# Fitting a nanobody to malonate decarboxylase holo-[acyl-carrier-protein] synthase

The starting design is a nanobody of 116 residues that rests all three of its binding loops, CDR1, CDR2 and CDR3, against malonate decarboxylase holo-[acyl-carrier-protein] synthase from Pseudomonadota. It covers a patch made mostly of helices and loops. Every structure and outcome here is a computed prediction, not a laboratory measurement.

Target sequence: MAPLRRHQLARLSTSGWAAVLGRPWDEQARECLAHWASHQLPLVVTRQPADSAASERLALGLPAPARWDKRRLALQVPHAAVLGLDEFPRLADVHDLLPPPAQGAISELLGRLDEGHATARVFGSYGWQAISGLDHVHAASDLDLSVTVEGVAHADAVARALASFESPRLRLDGELLFNDGSAVAWREWSEWRAGRSRAVLVKRLDGVCLQRDATWCERAEMTELGA

Starting design: QLQLVESGGGLVQAGGSMRLSCAASGTSSIFWMGWHRQAPGKQRELVAKINGESPKYDDSVKGRFTISRDNTKNTVYLQMNSLKVEDTAVYYCAATANVFSRETYWGQGTQVTVSS

Modelled complex:
């Protein structure tokens, strides 16, 4: 059984989709879900409510494209409905989708991240547009990166690389993802590490918390699917 | 799996215009859909591709060619204006399935000939 993390992609079985479509939905939501089912598109693993393990259900989200008013649909499915878990696309894979004026700066950033042994993946509107082929991106859309990091020094180096990105057409946002599945917004990480902020918000599969200690401590704990 | 059905092509005088179209059918989602061309003795090269309303063009056709997509169908159009003799090639519709598998499907190609 693979470890579960927020911001993974979940693929549902045919019977899983049939069960989802059999629930009460308004017409717009039903149309969007039917499209997802017919094209075998994934859902995103969201924060799991406290009762998820006891109920053996997985909380999932669907951020709809502009066609369905960018609604965020929330649903829960039994663990048995999930065929598998995948990751959001790598930044290199969506490079050509980004605004042309930003593409050179993104190529430079990719080089710095590669030299630093950091993998960046794209979630948010650009990630979903690459996945679905539908319009999720609008003129004010940020580029949301999830960048894996291995401890404090690596997180600092990655945050510095992200901070060096400049483009008039694209704002860089996103999070640092630690080995224990904890995620921290990279700007908040930088502020906390510099002493300009007393605490940093840590996002985990089971919730959010504030870390007020000056010393970062990774937990070895991971939440398994069905645990 | 995808099937691609293309139309258009033929003979046109330099400075003229031509429109190609391509429809994809199947259950796969599409990451990129568009056109490549292959001139005699040259390698096949990208002309234009589109995802949603986000196009990408080869530098040699910018400002002259416009790619567009029917929002409700997997159909793309390539409007080719101010055609040059150098645009003479076989034009292939291409679709790259979903961003993860990157499998590419090709049409049979259509000849575009630009005469001086």
């Amino acid at each position: 059984m693979a470890p579960l993390r927020r911001h993974q992609l979940a693929r549902l079985s045919t019977s899983g989709w049939a069960a989802v479509l059999g629930r009460p939905w308004d017409e717009q939501a039903r149309e969007c879900l039917a499209h997802w089912a017919s094209h075998q598109l994934p859902l995103v693993v969201t924060r799991q409510p406290a009762d998820s393990a006891a109920s053996e259900r997985l909380a999932l989200g669907l951020p709809a494209p502009a066609r369905w008013d960018k609604r965020r649909l929330a649903l829960q499915v039994p663990h048995a409905a999930v065929l598998g878990l995948d990751e959001f696309p790598r930044l290199a894979d969506v490079h050509d989708l980004l605004p042309p004026p930003a593409q050179g700066a993104i190529s430079e950033l990719l080089g710095r991240l590669d030299e630093g042994h950091a993998t960046a993946r794209v979630f948010g509107s650009y990630g979903w547009q690459a996945i679905s082929g539908l319009d999720h991106v609008h003129a004010a859309s940020d580029l949301d990166l999830s960048v894996t990091v291995e401890g404090v020094a690596h997180a600092d180096a990655v945050a510095r690389a992200l901070a060096s990105f400049e483009s008039p057409r694209l704002r860089l946002d996103g999070e640092l993802l630690f080995n224990d599945g904890s995620a921290v917004a990279w700007r908040e990480w930088s502020e906390w590490r510099a002493g300009r902020s007393r605490a940093v918000l840590v996002k985990r599969l089971d919730g959010v918390c504030l870390q007020r200690d000056a010393t970062w401590c990774e937990r070895a704990e991971m939440t398994e699917l069905g645990a | 799996q995808l099937q691609l059905v293309e139309s258009g092509g033929g003979l046109v005088q330099a400075g003229g215009s031509m429109r190609l179209s391509c429809a994809a059918s199947g259950t796969s989602s599409i990451f990129w859909m568009g056109w490549h061309r292959q001139a005699p003795g040259k390698q096949r090269e990208l002309v234009a591709k589109i995802n949603g309303e986000s196009p990408k063009y080869d530098d040699s056709v910018k400002g002259r060619f416009t790619i567009s997509r029917d929002n409700t169908k997997n159909t793309v159009y390539l409007q080719m204006n101010s055609l040059k003799v150098e645009d003479t090639a076989v034009y292939y519709c291409a679709a790259t399935a979903n961003v993860f598998s990157r499998e590419t499907y090709w049409g049979q190609g259509t000849q575009v000939t630009v005469s001086s």

Residues are numbered sequentially along each chain, not by an antibody scheme.

In CDR1, the binder's Phe31 leans on target Ala130, and Trp32 lies against target Asp96 and Leu97. CDR2 is more polar: Lys49 and Lys56 form salt bridges to target Asp96, Asn51 and Ser54 hydrogen-bond to target Gln129, and Glu53 sits beside target Asp135. From the framework, Arg69 reaches the backbone of target Gly133. In CDR3, Val99 and Phe100 together cover a hydrophobic patch formed by the target's Leu9, Pro89, Ala130 and Ile131, while Arg102 pairs with target Asp93.

Each variant is made from the running best, initially this design, and compared with it.

## CDR2 and its neighbors

What happens with K49N+F100M+R102K? Binder Lys49 pairs with target Asp96, Phe100 rests on target Leu9, Pro89 and Ile131, and Arg102 pairs with target Asp93. The variant ranks far worse, and the starting design stays. No reliable bound structure emerges. Removing a charge, losing an aromatic ring and reshaping another charged group could each cost something, but their effects cannot be separated here.

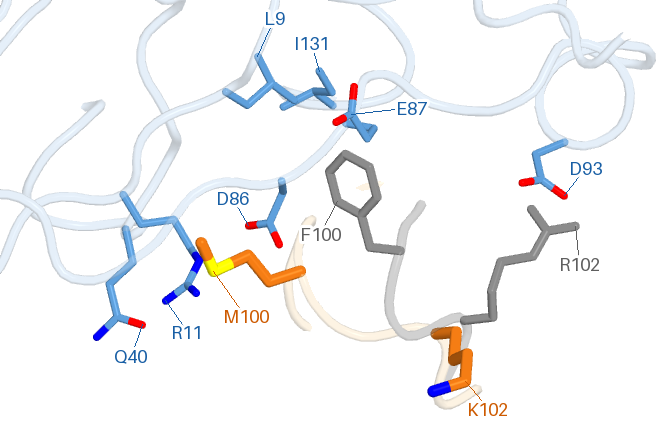
F100M and R102K overlaid on the earlier pose near target Leu9, Asp93 and Ile131, with old side chains gray, new ones orange and target residues blue. Here and below, any dashes link polar atoms that lie close in one sampled model; the text counts only contacts that most of the models share.

Does an extra methyl group, S54T, make a difference? The binder's Ser54 hydrogen-bonds to target Gln129. Predicted affinity is higher, and this variant becomes the running best. Thr54 keeps the hydrogen bond and also touches target Leu97. Threonine probably suits this spot because it offers a hydroxyl to the polar neighbor and a methyl to the hydrophobic one.

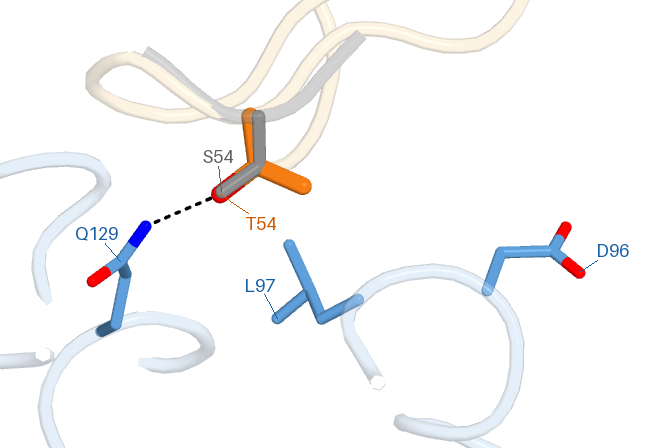
S54T beside target Asp96, Leu97 and Gln129.

How does N51L fare? Binder Asn51 lies against target Leu97 and Gln129, and hydrogen-bonds to both the side chain and the backbone of that glutamine. By the model, the variant is far less likely to bind, so it is set aside. Its placement on the target is uncertain. Leucine is close to asparagine in size but has no amide, and losing that group's hydrogen bonds may be costly with the rest of the loop as it stands.

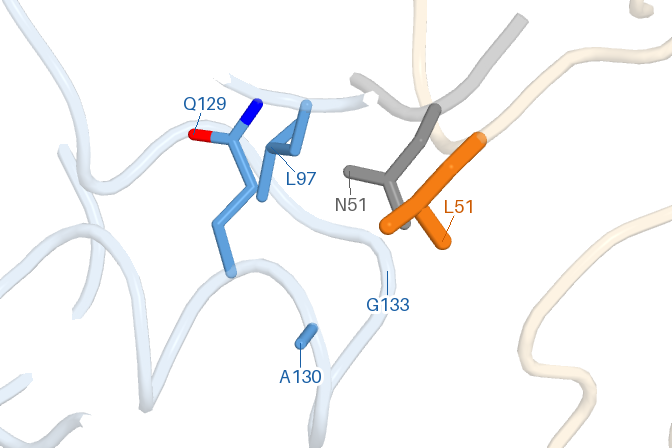
N51L with target Leu97, Gln129, Ala130 and Gly133.

What about the same leucine as part of S29V+N51L+E53G? Besides Asn51 and its bonds to target Gln129, this changes Ser29, which only grazes target His39, Leu41 and Ile131, and Glu53, whose backbone bonds to target Asp135 while its side chain brings a like charge close. The combination ranks better, and all three replacements enter the running best.

Val29 makes no lasting target contact, Leu51 rests on target Leu97, and Gly53 keeps the backbone bond to Asp135. Binder Arg69 loses its bond to target Gly133. Removing the repulsion between two acids plausibly helps, and glycine's flexibility might let the loop accommodate leucine. No single replacement can take the credit, but context clearly matters: N51L is strongly disfavored alone and acceptable in this company.

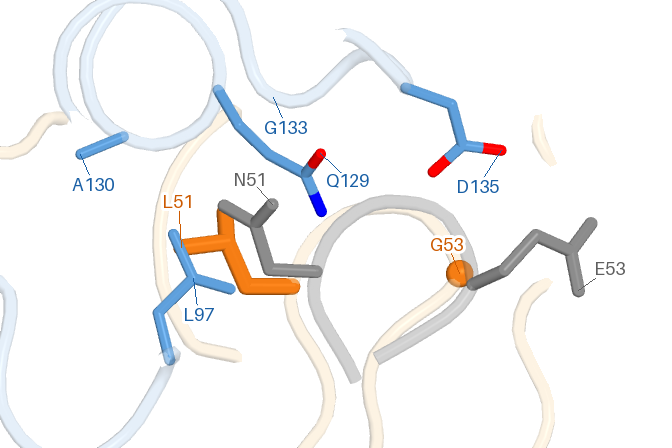
N51L and E53G near target Leu97, Gln129 and Asp135.

## CDR1, between target His39 and Ala130

What does S28H do at the edge of the interface? Binder Ser28 only brushes target His39. The replacement is predicted to be strongly deleterious and is not kept. His28 makes hardly any contact with His39 either, but the nanobody shifts on the target, and its Lys49 no longer lies snugly against target Asp96. The larger ring may be hard to accommodate in the earlier arrangement, although the local contacts do not explain so large a drop.

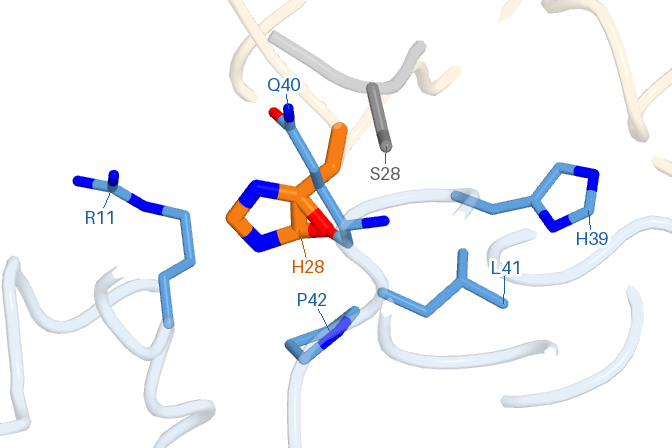
S28H near target His39, Gln40 and Leu41, with the earlier binder overlaid on the variant's pose.

Does moving a side-chain branch, I30L, matter? Binder Ile30 makes only glancing contact with target His39, Leu41 and the stretch from Ala130 to Gly133. The model finds this variant more likely to bind, making it the running best. Leu30 settles against target Ser132 and forms a backbone-to-backbone hydrogen bond with Gly133. Nearby, binder Ser28 gains a hydrogen bond to target His39. Leucine branches one carbon farther from the backbone than isoleucine, which may let the loop seat more closely.

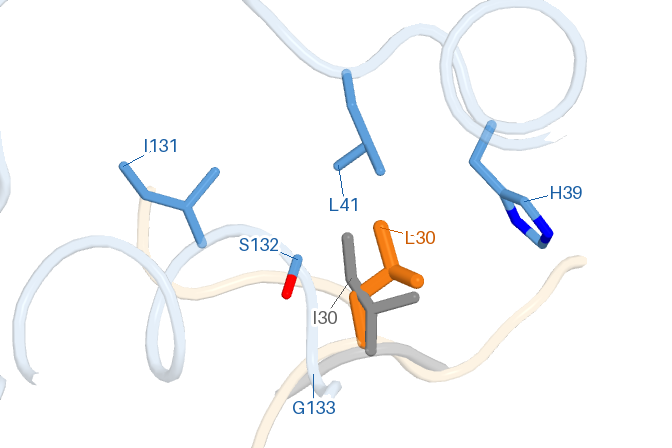
I30L among target His39, Leu41, Ile131, Ser132 and Gly133.

And methionine at the same position, L30M? The leucine it replaces touches target Ser132 and bonds through its backbone to Gly133. Predicted affinity is lower, so Leu30 stays. Met30 preserves the backbone bond but lies against target His39 and Leu41 instead of Ser132. Since isoleucine, leucine and methionine are all hydrophobic, the preference probably comes from shape, with leucine fitting best against Ser132.

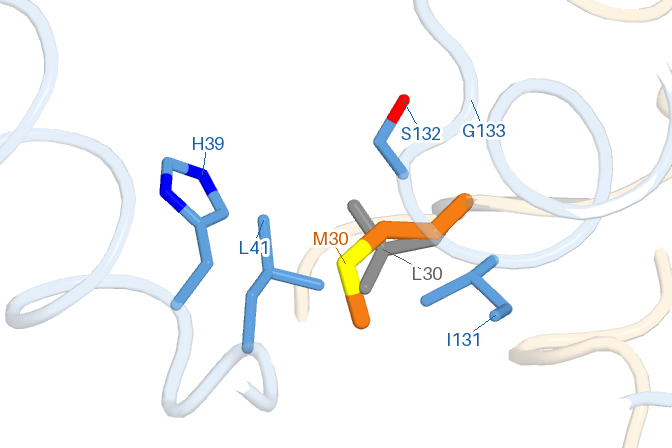
L30M among target His39, Leu41, Ile131, Ser132 and Gly133.

What follows from F31G, which removes a side chain altogether? The ring of binder Phe31 sits on target Ala130. This variant ranks worse and is dropped. Gly31 has no stable contact, and the effects spread: binder Leu30 loses its backbone bond to target Gly133, while Val99 leaves target Ile131 and touches Asp93. The ring seems to brace both CDR1 and CDR3, and glycine may also loosen its own loop.

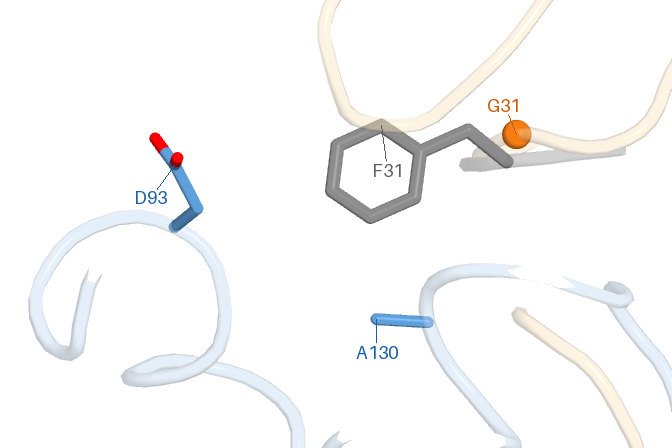
F31G with target Asp93 and Ala130.

## The CDR2 turn and the CDR3 patch

How does the CDR2 turn respond to L51D+G52P+G53D? In the running best, Leu51 touches target Leu97 and bonds through its backbone to Gln129. Binder Gly52 skims target Gln129, Gly133 and Asp135, and the backbone of Gly53 bonds to Asp135. Predicted affinity is far lower, and the running best is unchanged. The model cannot place this variant with confidence. Proline may restrict a turn that needs flexibility, while the aspartates would put charge beside the target's hydrophobic Leu97 and acidic Asp135. Any of these could contribute.

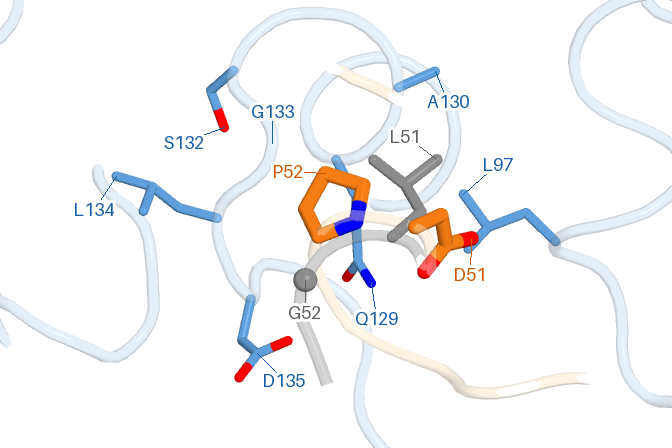
L51D and G52P overlaid on the earlier pose near target Leu97, Gln129, Gly133 and Asp135.

What does one more carbon do in V99L? Binder Val99 nestles against target Pro89, Ala130 and Ile131. The variant ranks far worse, so valine remains. There is no dependable structure to inspect, but this single replacement shows how selective the position is. A likely reading is that compact valine already fills the available space, and leucine's longer reach disturbs the fit.

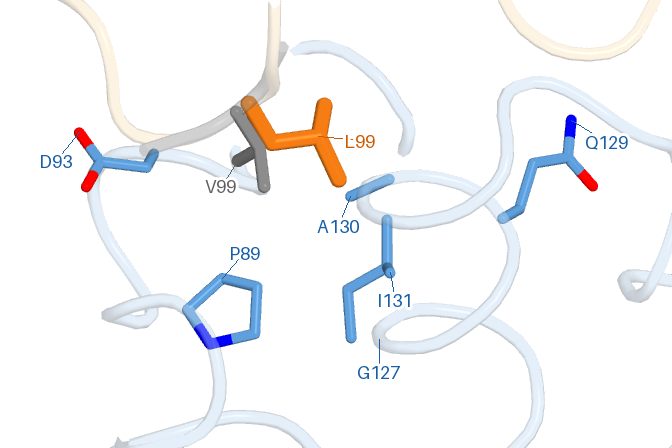
V99L overlaid on the earlier pose near target Pro89, Ala130 and Ile131.

What if three side chains take on hydroxyl groups, as in L51S+K56Y+R102Y? Binder Leu51 contacts target Leu97 and Gln129, while Lys56 and Arg102 form salt bridges to target Asp96 and Asp93, respectively. The set is predicted to be highly deleterious and is discarded. No convincing binding arrangement is found. Serine offers less hydrophobic surface than leucine, and neutral tyrosines cannot form salt bridges, so several losses may be adding up.

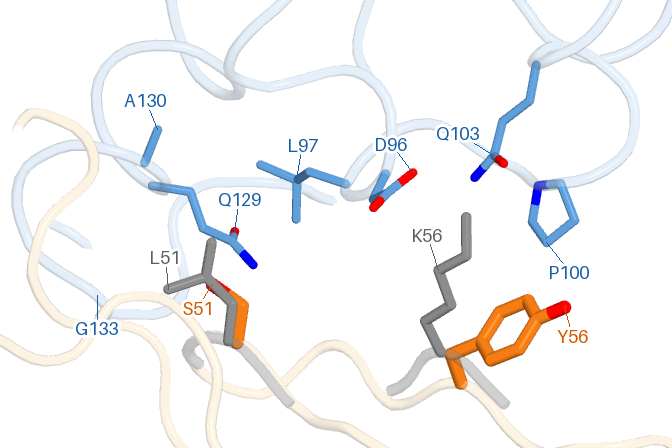
L51S and K56Y near target Asp96, Leu97, Gln103 and Gln129.

How does F31M+K49P+F100L, one replacement in each loop, turn out? Binder Phe31 covers target Ala130, Lys49 pairs with target Asp96, and Phe100 spans target Leu9, Pro89 and Ile131. Binding is much less likely according to the model, and none of the three is carried forward. Again the bound structure is unresolved. Methionine and leucine may be poor substitutes for flat aromatic rings, and proline both removes a charge and constrains the backbone. The variant does not reveal which matters most.

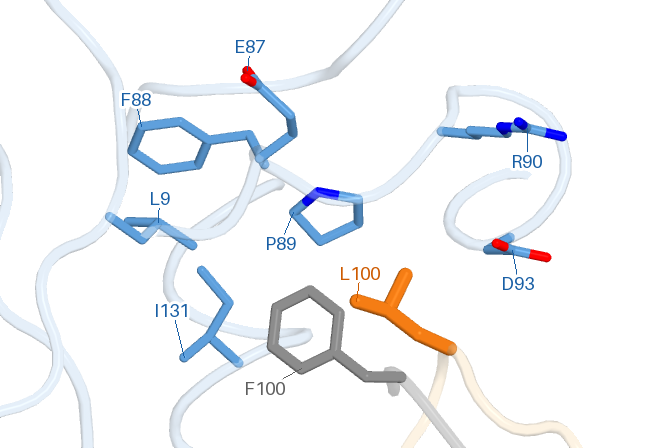
F100L overlaid on the earlier pose near target Leu9, Pro89 and Ile131.

## Polar contacts with target His39, Asp93 and Asp135

What does an aromatic ring bring in S28Y? Binder Ser28 now hydrogen-bonds to target His39. The variant ranks far worse, and serine is retained. Tyr28 lies against His39, but the hydrogen bond is gone. That loss is unlikely to be the whole story, because histidine also fares badly in a design where serine has no such bond. Together, the two variants suggest that this position dislikes bulk.

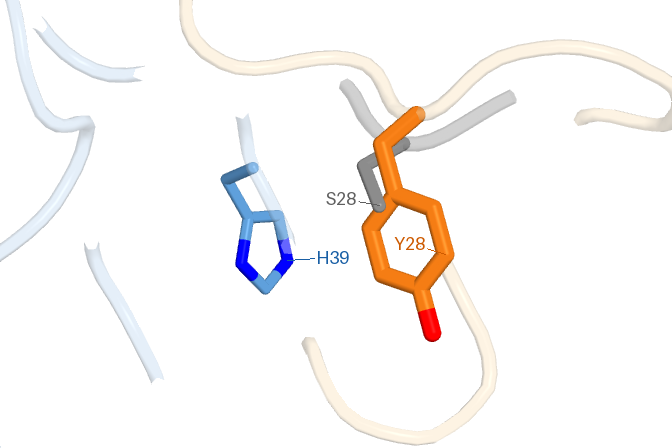
S28Y beside target His39.

How does R102H compare? Binder Arg102 forms a salt bridge with target Asp93. The replacement is predicted to be roughly neutral, and the running best keeps its arginine. Histidine, shorter and mostly uncharged, scarcely reaches Asp93. This salt bridge therefore appears to add little on balance, perhaps because water competes well for both charges.

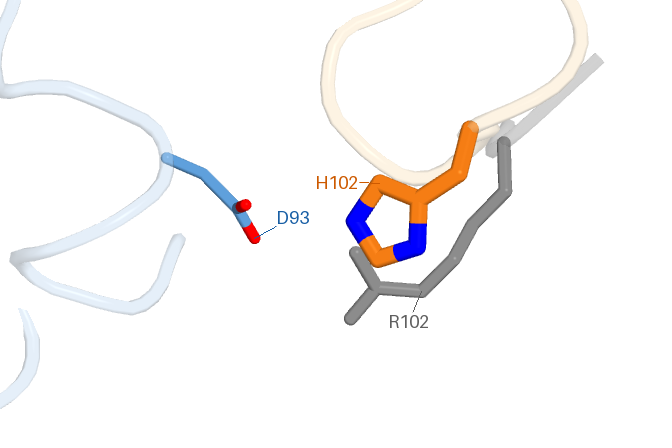
R102H beside target Asp93.

What happens when G53H gives position 53 a side chain again? Binder Gly53 hydrogen-bonds through its backbone to target Asp135. Predicted affinity is lower, and glycine stays. His53 makes a hydrogen bond to Asp135 in place of the backbone one, while binder Leu51 loses its backbone bond to target Gln129. A side chain here may alter the turn enough to cost more than it supplies, even without a negative charge.

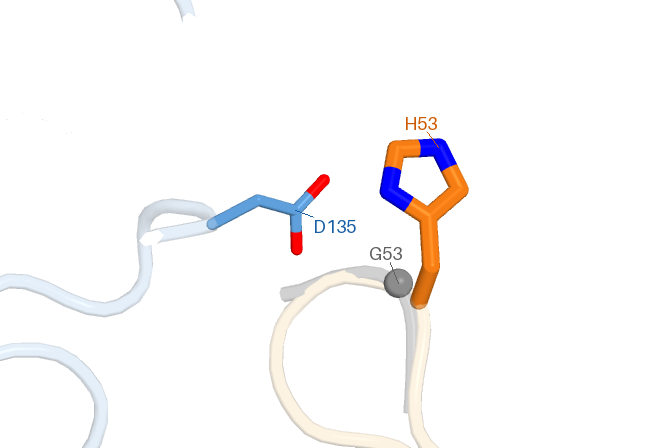
G53H beside target Asp135.

## The whole interface

The best design overall carries S29V+I30L+N51L+E53G+S54T. It ranks far better than the start, and its interface is predicted with confidence.

Final design: QLQLVESGGGLVQAGGSMRLSCAASGTSVLFWMGWHRQAPGKQRELVAKILGGTPKYDDSVKGRFTISRDNTKNTVYLQMNSLKVEDTAVYYCAATANVFSRETYWGQGTQVTVSS

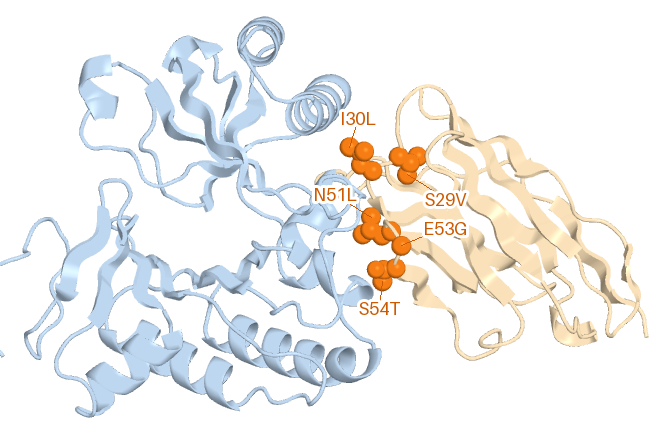
The final complex, with the target pale blue, the binder pale orange and side chains that differ from the start shown as orange spheres.

The predictions favor a binder that covers the target's hydrophobic patch with closely matched shapes. That means compact Val99 against target Pro89, Ala130 and Ile131, the Phe31 ring on target Ala130, and Leu30 against target Ser132, with its backbone bonded to Gly133. The binder's Phe100 extends that cover to target Leu9, and its positively charged Lys49 and Lys56 meet target Asp96. These three look worth keeping, though they are only replaced in combinations. Binder Trp32, on target Asp96 and Leu97, is untested.

In CDR2, the model prefers threonine at 54, serving both target Gln129 and Leu97, and glycine at 53, presenting only backbone to target Asp135. Leucine at binder position 51 is accepted alongside Val29 and Gly53, but not alone. Position 28 favors a small serine next to target His39, whereas position 102 tolerates histidine as well as arginine. The predictions argue against bulky rings at 28, a longer side chain at 99, methionine at 30, stripping the ring from 31 and, more tentatively, placing an acid beside the target's Asp135.